Student: An arginine on one of the target's helices meets both a tyrosine and a glutamate of the binder. The target is an HTH arsR-type domain-containing protein, and the design is a 75-residue minibinder.

Target sequence: MRRLGAVRTRPQEEEEVRVTSTSAGPGDPAPEVLQEAAAVFGLLASPVRLHILWLLAQGEHNVTSLAERVGHALPAVSQHLGKLRLAGLVDARRAGRHTVYFASDPAVGAMVEQVVGGAGEPSAPPRRLRSATA

Starting binder: SYEEEQAKKLAKILEKLKKEGGMDEDDIEEAAVGFNYVLNGNKEEAYKELKEAGFSEKQIKLIFYYAENFELLDQ

What surrounds that arginine?

Tutor: That is the target's R85, and its helix also presents P75, S78, Q79 and G82. Beyond it, a stretch of strands and loop carries R94, R97, H98 and T99. The binder covers this positively charged site with its first three helices. All the structures and effects we discuss are computed rather than measured, so real binding may differ.

Student: What does the first trial, Q6L+E29K, do?

Tutor: Predicted binding is much weaker. In the starting binder, the backbone of Q6 in helix 1 hydrogen-bonds to the target's Q79, while E29 in helix 2 hydrogen-bonds to the target's N62 and T64. The variant cannot be placed reliably. Lysine may suit this basic surface poorly, but either replacement could be responsible.

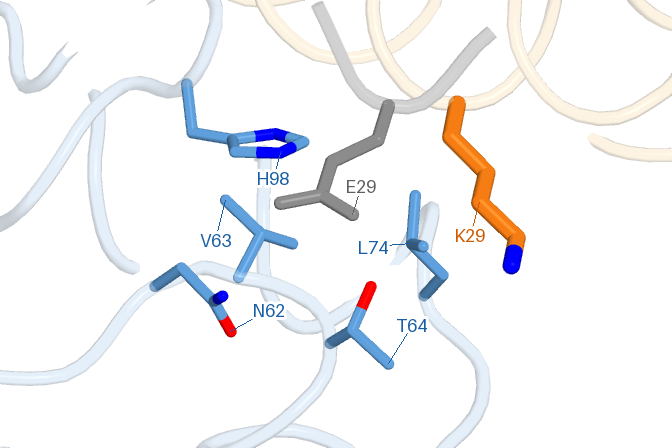
E29K, with the old side chain in gray, the new one in orange, and target residues N62, V63, T64, L74 and H98 in blue. Only one of the repeated predictions is pictured each time, with dashes for its possible hydrogen bonds; only those that persist from model to model count as bonds in the text.

Student: And L14F+Y37F, in helices 1 and 2?

Tutor: The pair is predicted to be harmful. The phenylalanines keep their predecessors' partners, the target's P75 for position 14 and R85 for position 37. However, the backbones of binder Q6 and A7 lose their hydrogen bonds to target Q79, while binder A32 gains one to target S78. Helix 1 may sit less well, though neither replacement can be singled out.

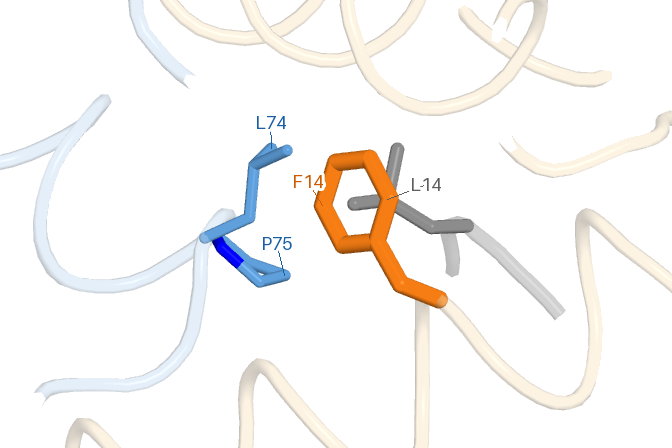
L14F beside the target's L74 and P75.

Student: What about Q6H alone?

Tutor: It is predicted to destabilize the complex greatly, leaving no trustworthy arrangement of the two chains. The binder's Q6 bonds to target Q79 through its backbone, which histidine also has, so that contact does not explain the result.

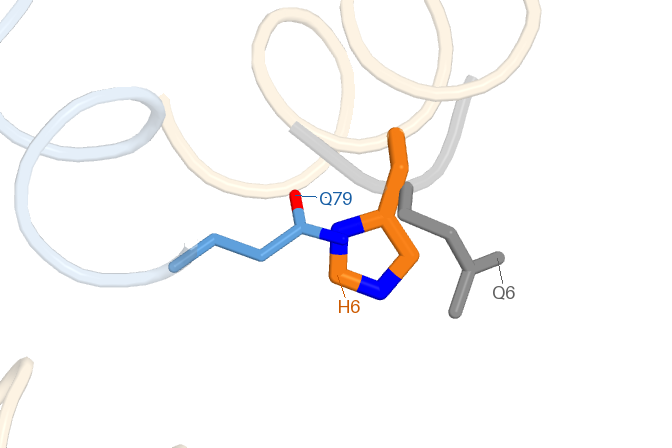
Q6H with the target's Q79.

Student: How does E49P fare in helix 3?

Tutor: It brings a predicted loss. Binder E49 holds target R94 with a salt bridge and a backbone hydrogen bond, whereas proline only grazes it. Binder A7 also loses its bond to target Q79. Proline has no charge and tends to disturb helices, and both could matter.

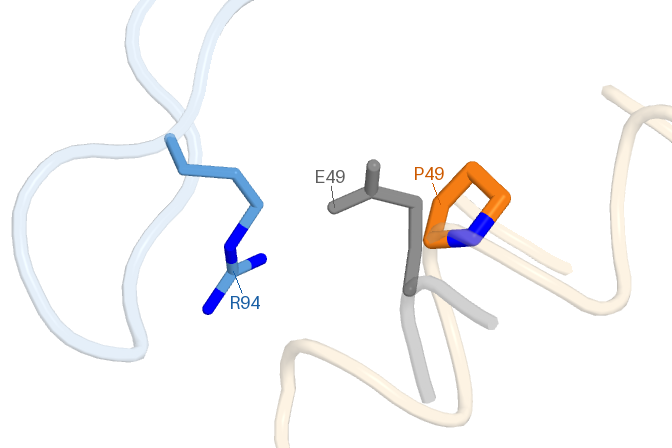
E49P with the target's R94.

Student: What happens with E3S, near the start of helix 1?

Tutor: The modelled interaction gets far weaker. Binder E3 forms salt bridges with the target's R49 and K83, and with serine the binder has no dependable placement. A short, neutral side chain probably cannot anchor this end of the helix between those positive charges.

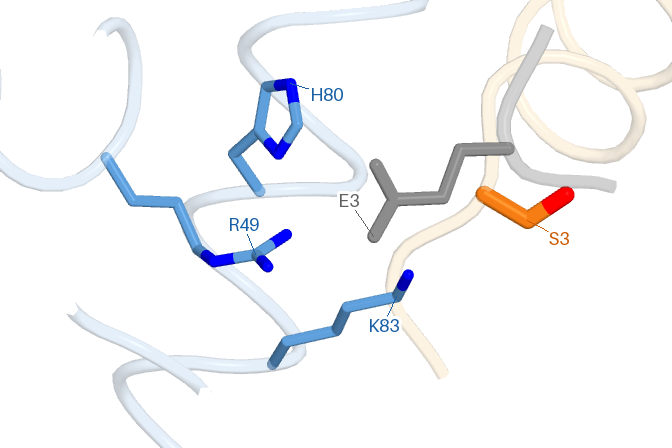
E3S, with the variant laid onto the earlier design's pose, beside the target's R49, H80 and K83.

Student: And L14R+E45K?

Tutor: That is a large predicted loss. Binder L14 rests against target P75, and E45 in helix 3 pairs with target R85, but the variant's position is too uncertain to assign contacts. Arginine puts a charge at a nonpolar contact, and lysine could repel R85. Their shares are unknown, and the starting design remains the running best.

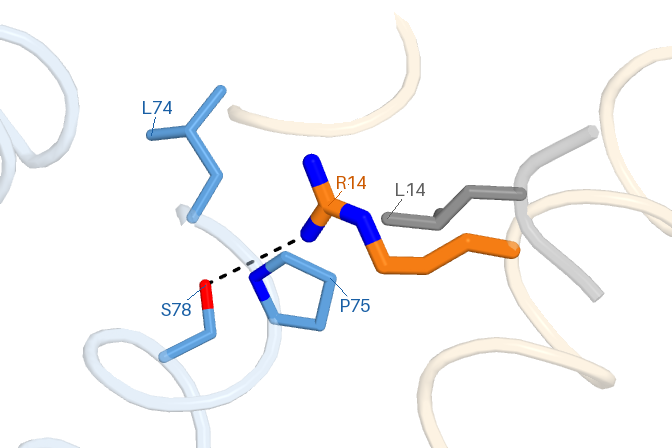
L14R near the target's L74, P75 and S78.

Student: What does N42Q do, in the loop after helix 2?

Tutor: It is predicted to be helpful, and it joins the running best. The binder's asparagine hardly reaches target R85, while glutamine, one methylene longer, hydrogen-bonds to it. The added reach plausibly outweighs the hydrogen bond lost between binder E29 and target N62.

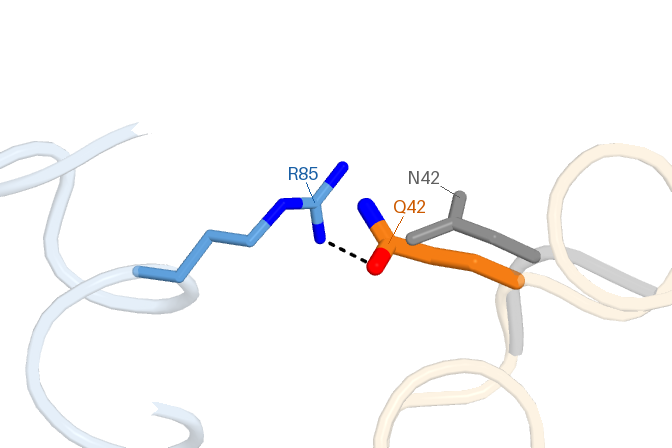
N42Q with the target's R85.

Student: How about N36M in helix 2?

Tutor: Predicted binding is stronger, so this replacement is carried forward too. Binder N36 hydrogen-bonds to the side chain and backbone of target S78 and touches G82. Methionine gives up those bonds and lies along the target's S78, Q79 and G82. Glycine leaves open space on a helix surface, which a flexible, nonpolar side chain may cover better than a short amide.

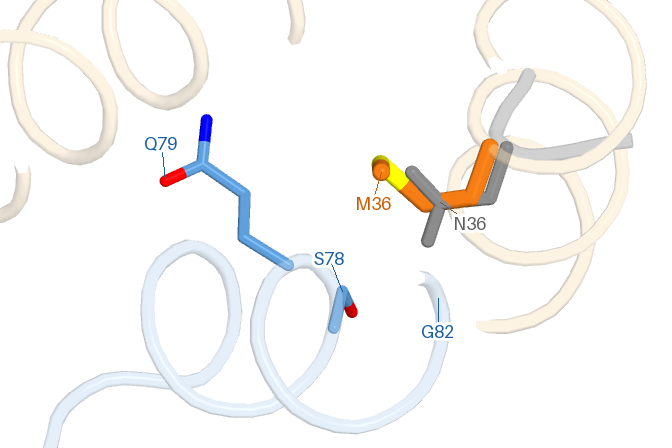
N36M with the target's S78, Q79 and G82.

Student: What about F70S, in a loop near the binder's C terminus?

Tutor: It is predicted to be very harmful. Binder F70 only brushes target Q79, and serine makes no lasting contact. Meanwhile, target R94 gains a salt bridge with binder E30 and loses its packing against binder E52. These shifts hardly explain so large an effect. Perhaps the ring supports the binder's own fold.

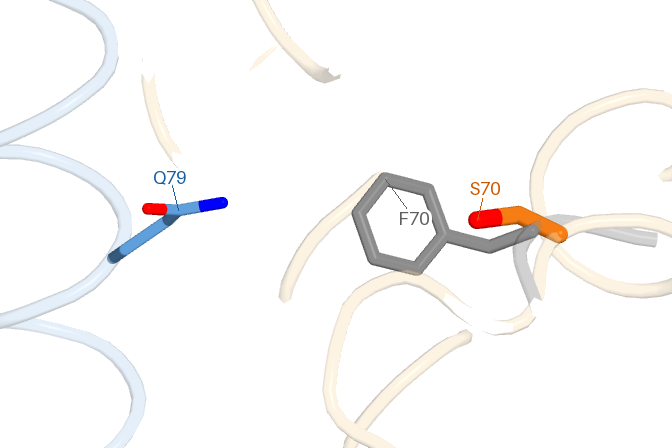
F70S with the target's Q79.

Student: And A11G+Y37L?

Tutor: Together they are predicted to stabilize the complex, and both enter the running best. In helix 1, glycine nearly gives up alanine's contact with target P75. In helix 2, leucine stays against target R85 but lacks the hydrogen bond that tyrosine makes to it by this stage. Binder D26 gains packing against target H98, while binder Q42 and A53 lose hydrogen bonds to target R85 and R97, respectively. Smaller residues may let the helices settle differently, but neither replacement can take the credit alone.

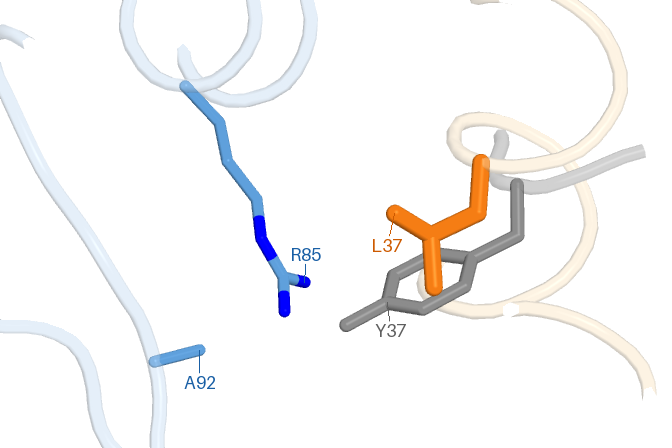
Y37L near the target's R85 and A92.

Student: What does V33L do, in the middle of helix 2?

Tutor: The modelled interaction gets much weaker. The binder's valine sits against target T99, and leucine reaches Y101 as well. Yet binder M36 comes away from target S78, and binder E49 switches its salt bridge from target R94 to R85. The larger side chain may crowd the center of the interface, so touching more of the target need not mean fitting better.

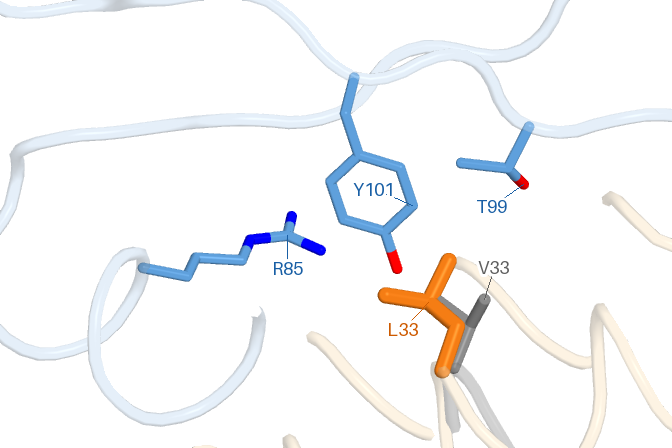
V33L among the target's R85, T99 and Y101.

Student: And I63V in helix 4?

Tutor: It is predicted to be harmless, but is not kept. Neither side chain has a persistent contact with the target, which probably explains the tolerance, although binder E29 loses its contact with target L74.

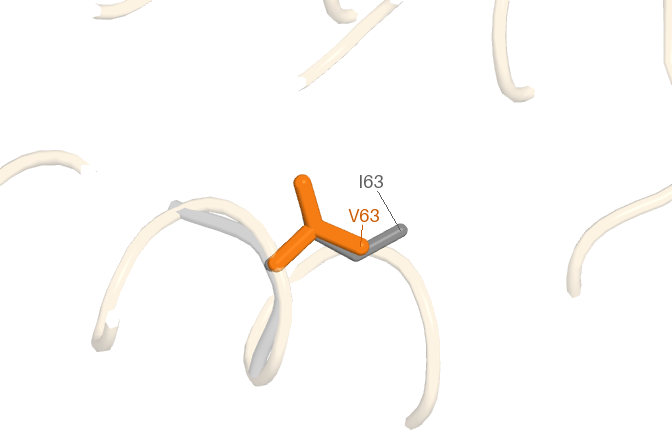
I63V, with no target residue close enough to be drawn.

Student: What comes of V33L+N40H?

Tutor: Predicted binding is weaker than for the running best. Leucine again adds target Y101 to the T99 contact, and binder E49 again moves from target R94 to R85. Further along helix 2, histidine keeps asparagine's hydrogen bond to the backbone of target G82 and its contact with L86, adding packing against G82 and K83. Binder D26 slips off target H98. Leucine is the likelier cause, given its effect alone, though the loss is milder here.

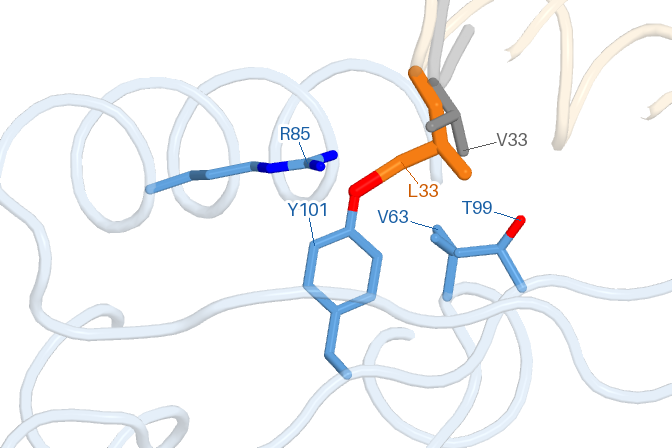
V33L with the target's V63, R85, T99 and Y101.

Student: How does E30V fare, also in helix 2?

Tutor: It is predicted to destabilize the complex severely. In the running best, E30 forms a salt bridge with target R94, lies against H98 and T99, and hydrogen-bonds to both the backbone and side chain of T99. Valine merely skims the target's R97 and T99. Binder E29 rearranges, and binder E49 loses its bridge to R94. A short hydrocarbon branch apparently cannot stand in for a carboxylate that both pairs with a charge and accepts hydrogen bonds.

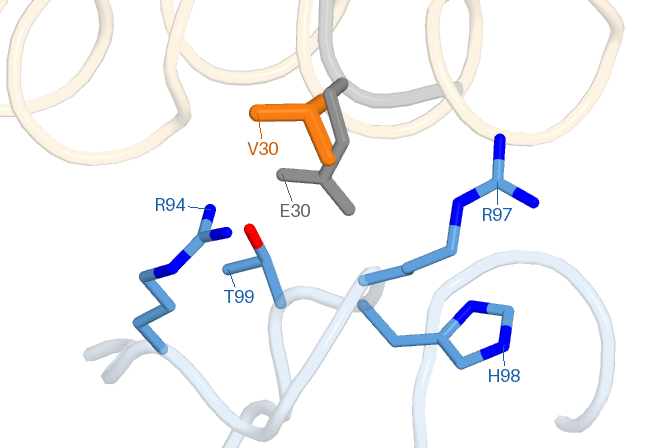
E30V with the target's R94, R97, H98 and T99.

Student: What about L39K, on the same helix?

Tutor: Predicted binding is about the same, and the running best keeps leucine. Neither residue engages the target consistently, which may be why a positive charge is tolerated here. The backbone bond from binder A7 to target Q79 disappears at no evident cost.

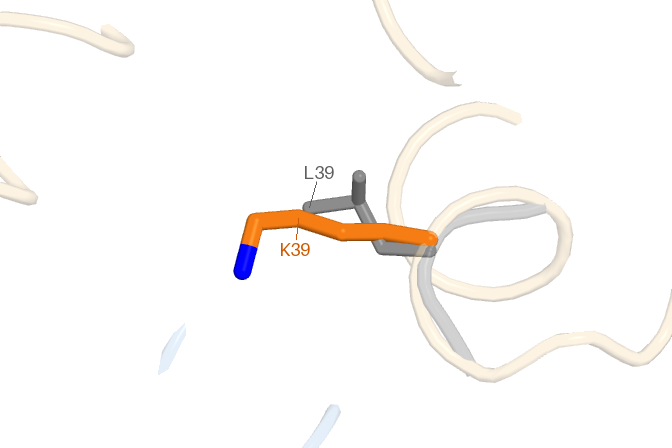
L39K, with no target residue near enough to show.

Student: And D26Y+V33L?

Tutor: The result is a large predicted loss. At the start of helix 2, binder D26 forms a salt bridge with target R97 and touches H98. Tyrosine trades the bridge for packing and hydrogen bonds to the backbone of both. Leucine once more extends from target T99 to Y101, with the same switch by binder E49. V33L alone gives a loss of this class, so tyrosine need not be at fault.

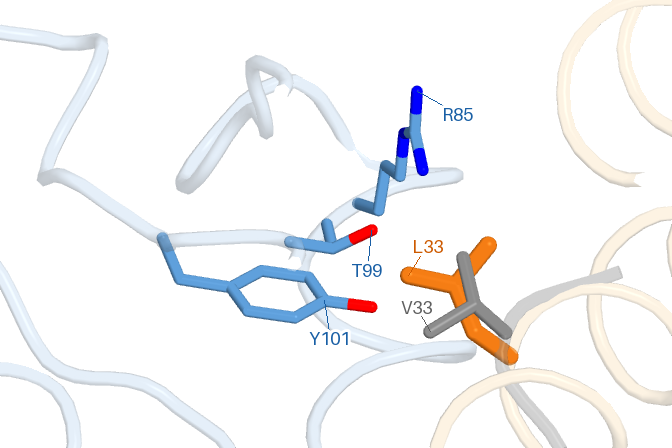
V33L beside the target's R85, T99 and Y101.

Student: What does N40H do by itself?

Tutor: The modelled interaction is essentially unchanged, and the replacement is not kept. Like asparagine, histidine bonds to the backbone of target G82 and touches L86, and it also leans on G82. Binder D26 and M36 lose their contacts with target H98 and S78, respectively. This supports leucine as the source of the loss in V33L+N40H.

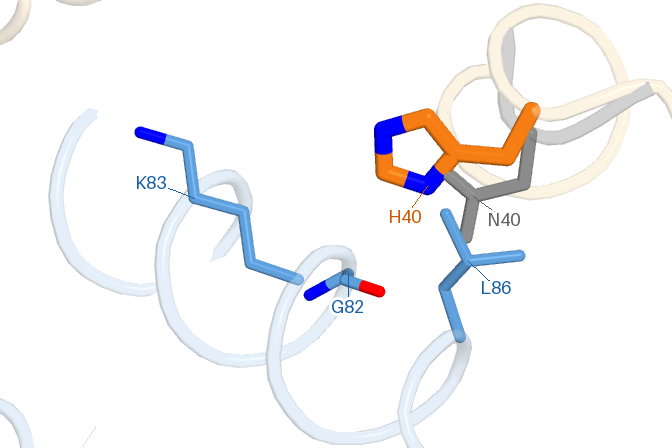
N40H with the target's G82, K83 and L86.

Student: How about D26Y+M36E?

Tutor: The pair is predicted to be harmful. Tyrosine stays against target H98 but lacks aspartate's bridge to R97. Glutamate keeps methionine's contacts with target S78 and Q79, but not G82. A carboxylate may be a poor match for this uncharged patch, although the trial does not isolate it.

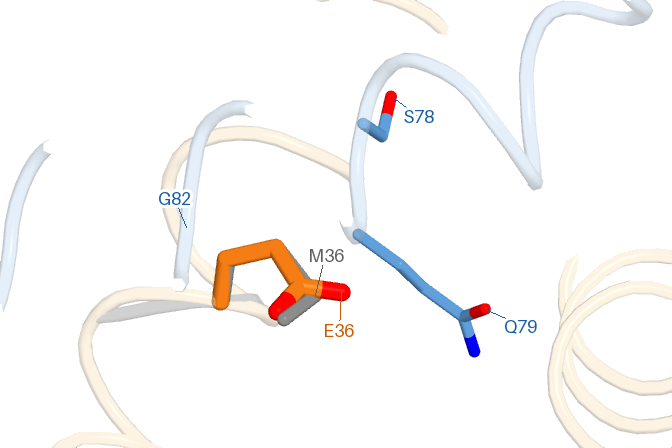
M36E with the target's S78, Q79 and G82.

Student: And D26Y+E45Q?

Tutor: This pair is predicted to be harmless, leaving the running best as it is. Tyrosine again keeps target H98 and forfeits the R97 bridge. Glutamine scarcely meets target R85, glutamate's salt-bridge partner, but binder E49 moves over from R94 and may compensate. That points toward M36E as the problem in the previous trial. It also suggests that the E49 switch alone does not explain the losses with V33L.

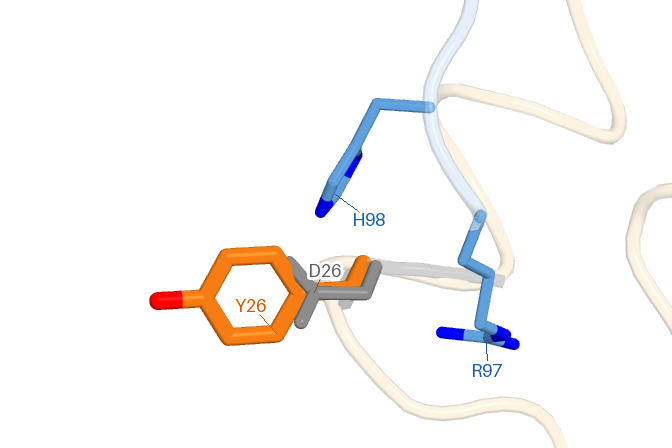
D26Y with the target's R97 and H98.

Student: Which design is best overall?

Tutor: The one carrying A11G+N36M+Y37L+N42Q. Its predicted binding is much stronger than that of the starting design, and its interface is modelled with confidence.

Final binder: SYEEEQAKKLGKILEKLKKEGGMDEDDIEEAAVGFMLVLNGQKEEAYKELKEAGFSEKQIKLIFYYAENFELLDQ

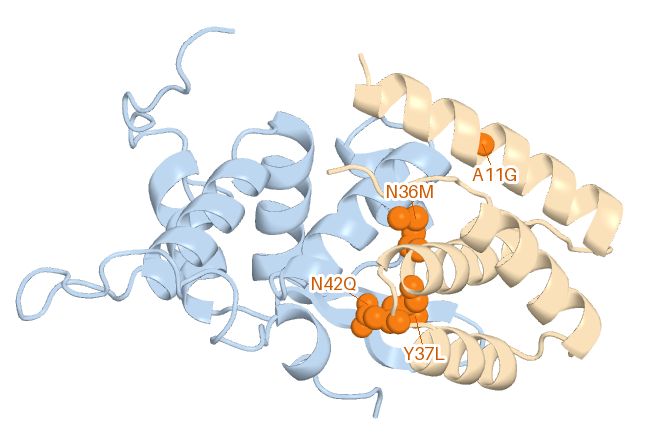
The whole final complex, with the target in pale blue, the binder in pale orange, and side chains that differ from the start as orange spheres.

Student: So what does this target want from a binder?

Tutor: The predictions favor well-placed acidic side chains around a close-fitting nonpolar center. The clearest cases are binder E3, against target R49 and K83, and binder E30, against target R94 and T99. Binder E49 also pairs with R94, while the charges of binder D26 and E45 appear dispensable.

In the center, they favor a compact valine at binder position 33 against target T99, and methionine at 36 across target S78, Q79 and G82. Leucine at 37, against target R85, is favored together with glycine at 11. Binder L10 and L14 cover target P75, and position 40 accepts asparagine or histidine. Glutamine at 42 is a predicted gain when introduced, though its bond to R85 does not persist.

They disfavor serine at binder position 3, valine at 30, leucine at 33, proline at 49 and probably glutamate at 36. Positive charges facing the target also look risky, although that evidence comes only from paired replacements. They also favor keeping binder Q6 and F70, which seem to matter more than their contacts suggest.